# Nanobody variants against an 8-oxo-dGTP diphosphatase

The target is 8-oxo-dGTP diphosphatase from Francisellaceae. Its site combines hydrophobic strand residues, a lysine, clustered glutamates and loops bearing aromatic side chains.

Target sequence: MIKASIGIILNEERSKVYLSLRQAHQTYSGFWEFPGGKVEENESYEECIKREIFEEVGIIAQELELLEKKDYINKYNIHIFLEFYLITKYEGLPKAKEGQKLKLVNIYDLNKYNILPASESVIEKLIKLNKQI

Starting nanobody: EVQLQESGGGLVQAGGSLRLSCAASGRTSSVKYMGWFRQAPGKEREFVAEIKLKRGRTYYADSVKGRFTISRDNAKNTVYLQMNSLKPEDTAVYYCAAWRTWSWFIDYWGQGTQVTVSS

All structures and effects on binding are computed, reflecting a model's assessment of the interface rather than any measurement. Numbering is sequential along each chain, not an antibody scheme. Each candidate mutates the baseline, the best binder so far, and is compared with it.

## CDR1 and CDR3 contacts

Candidate 1. Binder Y33, in CDR1, only grazes target G37 and K38. What does Y33F do?

Prediction: The mutation is predicted to weaken binding and is dropped. No reliable pose emerges, so contacts cannot explain why the hydroxyl seems to matter.

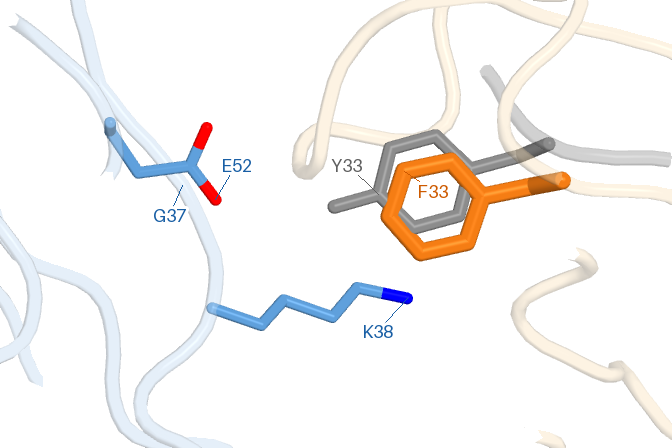
Y33F near target G37, K38 and E52, with the old side chain gray, the new orange and target residues blue. Here and below, any dashes link polar atoms that lie close in one sampled model; the text goes by what most predictions agree on, which may be fewer bonds.

Candidate 2. In CDR3, binder S103 lightly touches target N74 and I80. How does S103W fare?

Prediction: Predicted binding is weaker, so serine stays. The complex cannot be modelled confidently; tryptophan may be too bulky here.

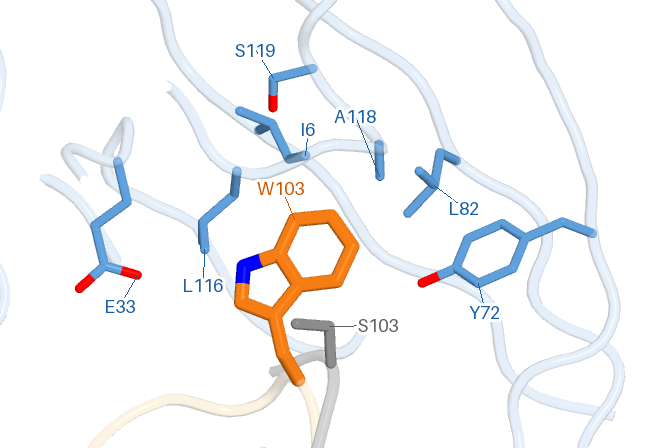
S103W among target I6, Y72, L82 and L116.

Candidate 3. Binder K32, in CDR1, forms a salt bridge with target E56. What follows from K32R?

Prediction: Expected binding is about the same, and lysine stays. Arginine rests against target E56 and pairs with E52, E55 and E98, but nearby target R51 may repel it enough to cancel the gain.

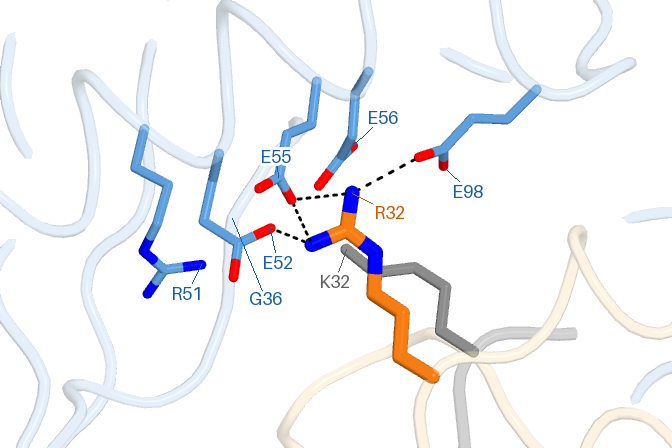
K32R with target R51, E52, E55, E56 and E98.

Candidate 4. Binder F105, in CDR3, lies against target Y28, L116 and P117. What is the effect of F105L?

Prediction: This candidate is predicted to bind better and becomes the baseline. Leucine keeps target Y28 and L116 while losing P117. A smaller, branched hydrophobic group may fit these loops more comfortably than a ring.

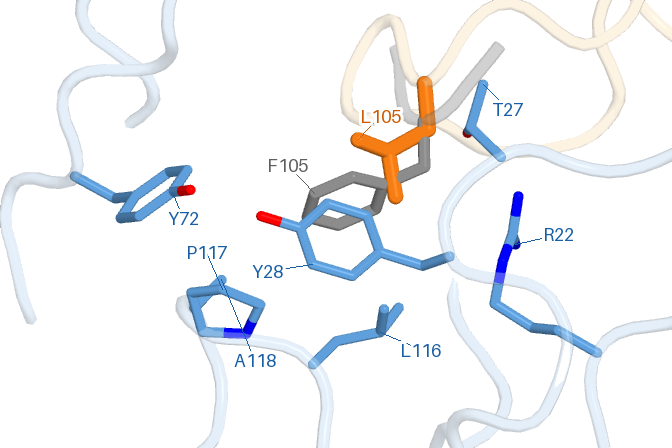
F105L beside target Y28, L116 and P117.

Candidate 5. Binder W102, in CDR3, nestles among target A4, I6, G36, G37, K38, I80, L82 and A118. What happens with W102H?

Prediction: Predicted binding is far weaker, and tryptophan is retained. There is no dependable pose, but histidine is probably too small and polar for this largely hydrophobic pocket.

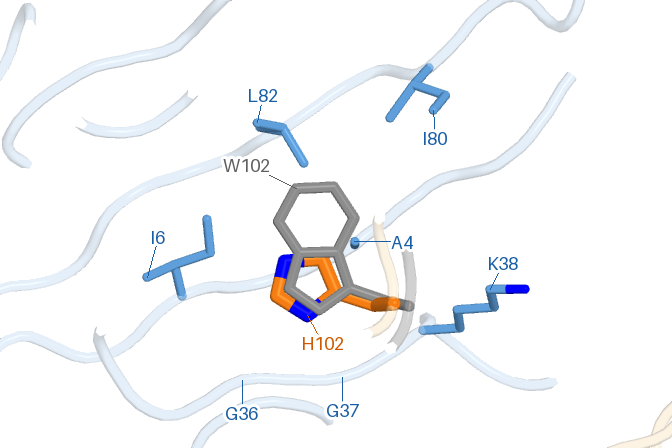
W102H among target A4, I6, I80 and L82.

## Around target I2 and K38

Candidate 6. In CDR2, binder R55 packs against and forms a salt bridge with target E40, while binder Y59 contacts target I2. What does R55Y/Y59F do?

Prediction: Modelled binding hardly changes, so neither mutation is kept. Binder Y55 leans on target E55, and binder F59 still meets target I2. Binder R57 takes over the bridge to target E40, possibly compensating for the lost arginine.

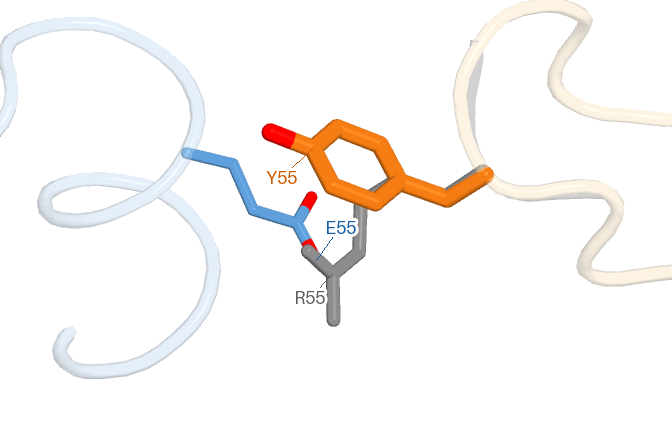
R55Y near target E55, with the old binder overlaid on the new pose.

Candidate 7. Binder W104, in CDR3, sits against target I2, K38, Y76, I78 and I80. How does W104F compare?

Prediction: It is expected to be a stronger binder, and F104 is carried forward. The same partners remain, so contacts do not explain the gain; the smaller ring may settle among them more easily.

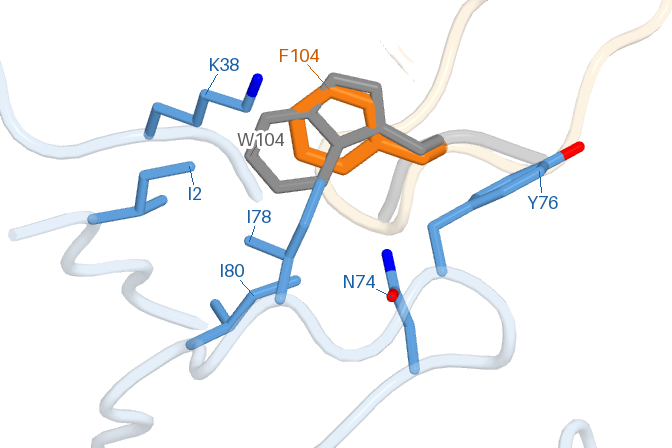
W104F among target I2, K38, Y76, I78 and I80.

Candidate 8. Binder E50, in CDR2, makes a salt bridge with target K38. What comes of E50Q?

Prediction: The candidate is predicted to bind worse, so glutamate stays. Glutamine touches and hydrogen-bonds to target K38, but a neutral amide probably cannot replace the attraction between opposite charges.

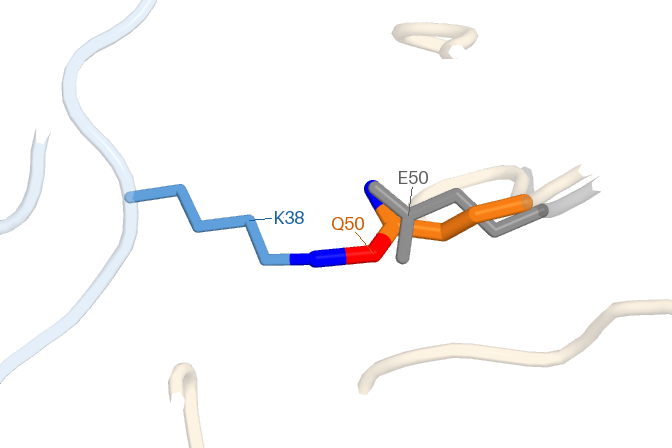
E50Q beside target K38.

Candidate 9. Binder F104 contacts target I2, K38, Y76, I78 and I80. What does F104Y do?

Prediction: Predicted binding is essentially unchanged, and phenylalanine remains. Tyrosine keeps those partners and adds a hydrogen bond to target K38, which may only repay the cost of stripping water from the hydroxyl.

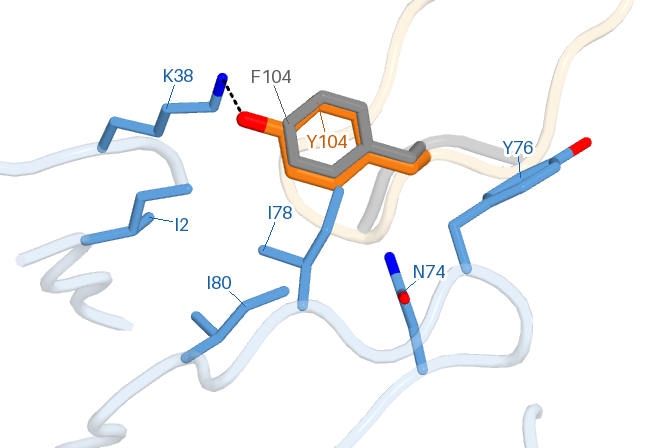
F104Y with target I2, K38, Y76, I78 and I80.

## The strand face and flanking loops

Candidate 10. In CDR3, binder S103 grazes target N74 and I80, and the backbone of binder I106 hydrogen-bonds to target T27. How does S103L/I106Y fare?

Prediction: The pair is predicted to weaken binding greatly and is discarded. The binder cannot be placed reliably. Larger side chains may crowd the loop, though neither mutation can be blamed alone.

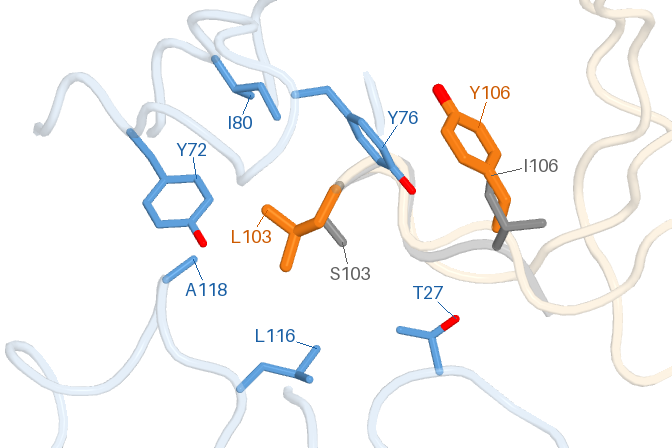
S103L/I106Y near target T27, Y76, I80 and L116.

Candidate 11. Binder E50 pairs with the charge of target K38. What happens with E50W?

Prediction: A much weaker binder is expected, and the baseline holds. Tryptophan lies against target K38 without a salt bridge, while binder Y33 and W102 lose their packing on that lysine. Added bulk likely compounds the loss of charge.

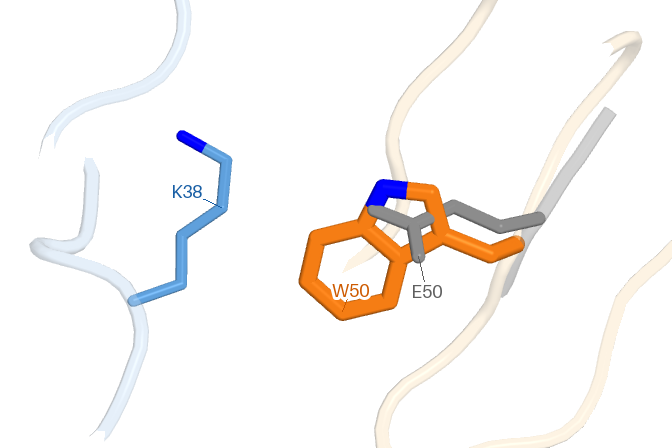
E50W beside target K38.

Candidate 12. Binder S103 has only glancing contact with target N74 and I80. What is the effect of S103D?

Prediction: Predicted binding is stronger, and D103 joins the baseline. Aspartate merely brushes target N74, I80 and L116, which does not explain the gain. Binder D107 shifts its hydrogen bond from target Q26 to the backbone of target T27, so the loop may be settling differently.

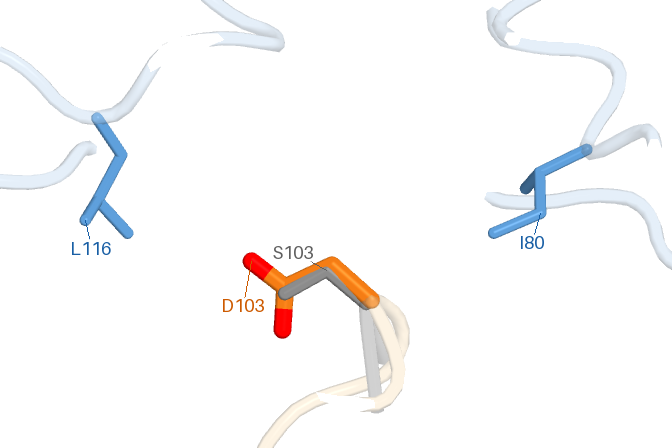
S103D near target I80 and L116.

Candidate 13. Binder Y108, at the end of CDR3, rests on target H25. What does Y108L do?

Prediction: This candidate is predicted to bind worse and is set aside. Leucine finds no lasting target contact, suggesting that it lacks the reach or flat face needed to meet the histidine ring.

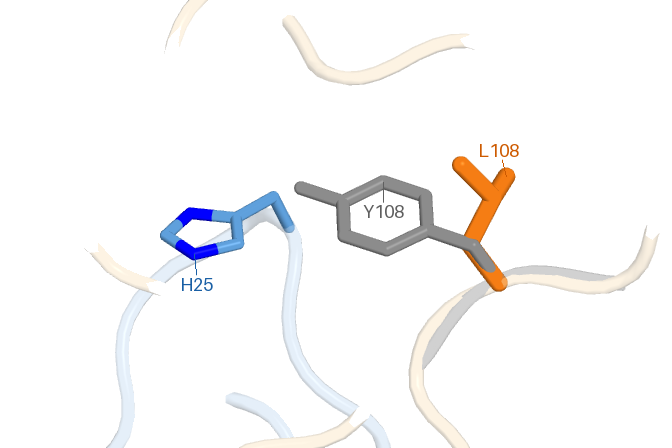
Y108L near target H25.

Candidate 14. Binder W102 now contacts target A4, I6, G37, K38, I80, L82 and A118. How does W102H fare on this baseline?

Prediction: It is predicted to weaken binding, so tryptophan stays. Histidine keeps target A4, K38 and L82 and hydrogen-bonds to Y72, but loses target I6, G37, I80 and A118. The polar bond apparently cannot make up for an underfilled pocket.

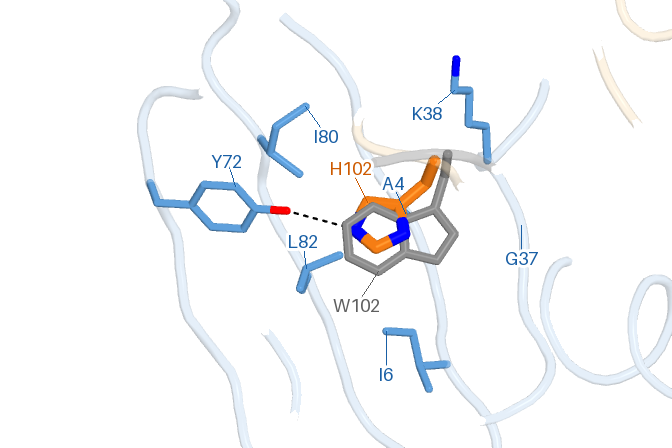
W102H among target A4, I6, K38, Y72 and L82.

Candidate 15. Binder E50 forms its salt bridge with target K38, and binder L105 sits against target Y28 and L116. What follows from E50A/L105S?

Prediction: Predicted binding is far weaker, and both mutations are dropped. Alanine scarcely reaches target K38, while serine only skims target R22, T27 and Y28. The lost charge pair and hydrophobic packing probably both matter, but their shares cannot be separated.

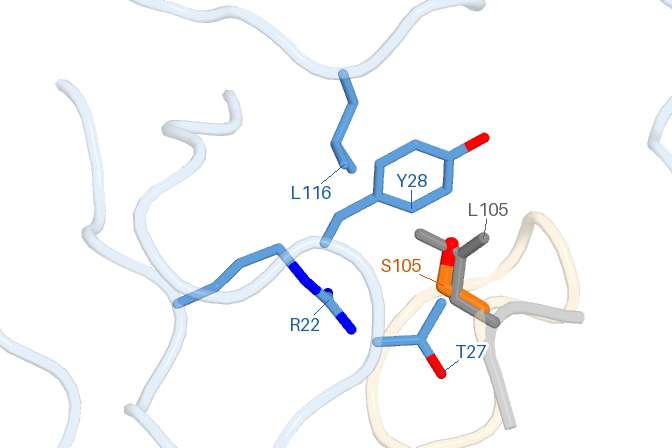
L105S near target R22, T27, Y28 and L116.

Candidate 16. Binder S30, in CDR1, brushes target H25; binder K52, in CDR2, forms a salt bridge with target E40 but lies near positive target R51. What does S30N/K52N do?

Prediction: The pair is predicted to strengthen binding and is kept. Binder N30 packs against target H25, binder N52 only grazes target E40, and binder R55 gains a salt bridge with target E55. Added contact and reduced repulsion may both help, but neither mutation is tested alone.

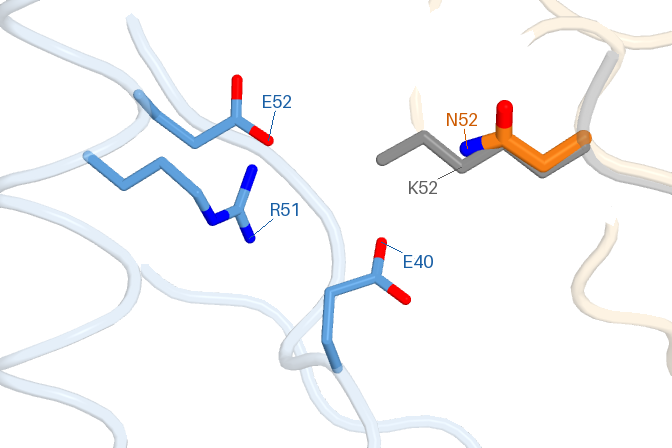
K52N near target E40, R51 and E52.

## The whole interface

The best design carries S30N/K52N/S103D/W104F/F105L. Its interface is modelled with confidence, and it is predicted to bind far better than the starting nanobody.

Final sequence: EVQLQESGGGLVQAGGSLRLSCAASGRTSNVKYMGWFRQAPGKEREFVAEINLKRGRTYYADSVKGRFTISRDNAKNTVYLQMNSLKPEDTAVYYCAAWRTWDFLIDYWGQGTQVTVSS

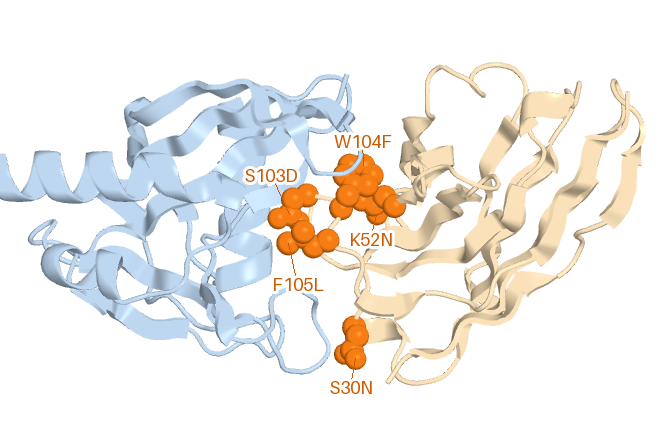
The final complex, with the target pale blue, the binder pale orange and mutated side chains as orange spheres.

The predictions favor a hydrophobic CDR3 core with each side chain sized to its place. That means tryptophan at binder position 102 for the pocket around target I6 and L82, phenylalanine or tyrosine at 104 against the target isoleucines, and leucine at 105 against target Y28 and L116.

Around this core, they favor binder E50 opposite target K38, tyrosines at binder 33 and 108, aspartate at 103, and asparagines at 30 and 52 taken together. They argue against histidine at 102, bulk at 103 and losing the negative charge at 50. Extra salt bridges from binder position 32, close to target R51, bring no predicted advantage.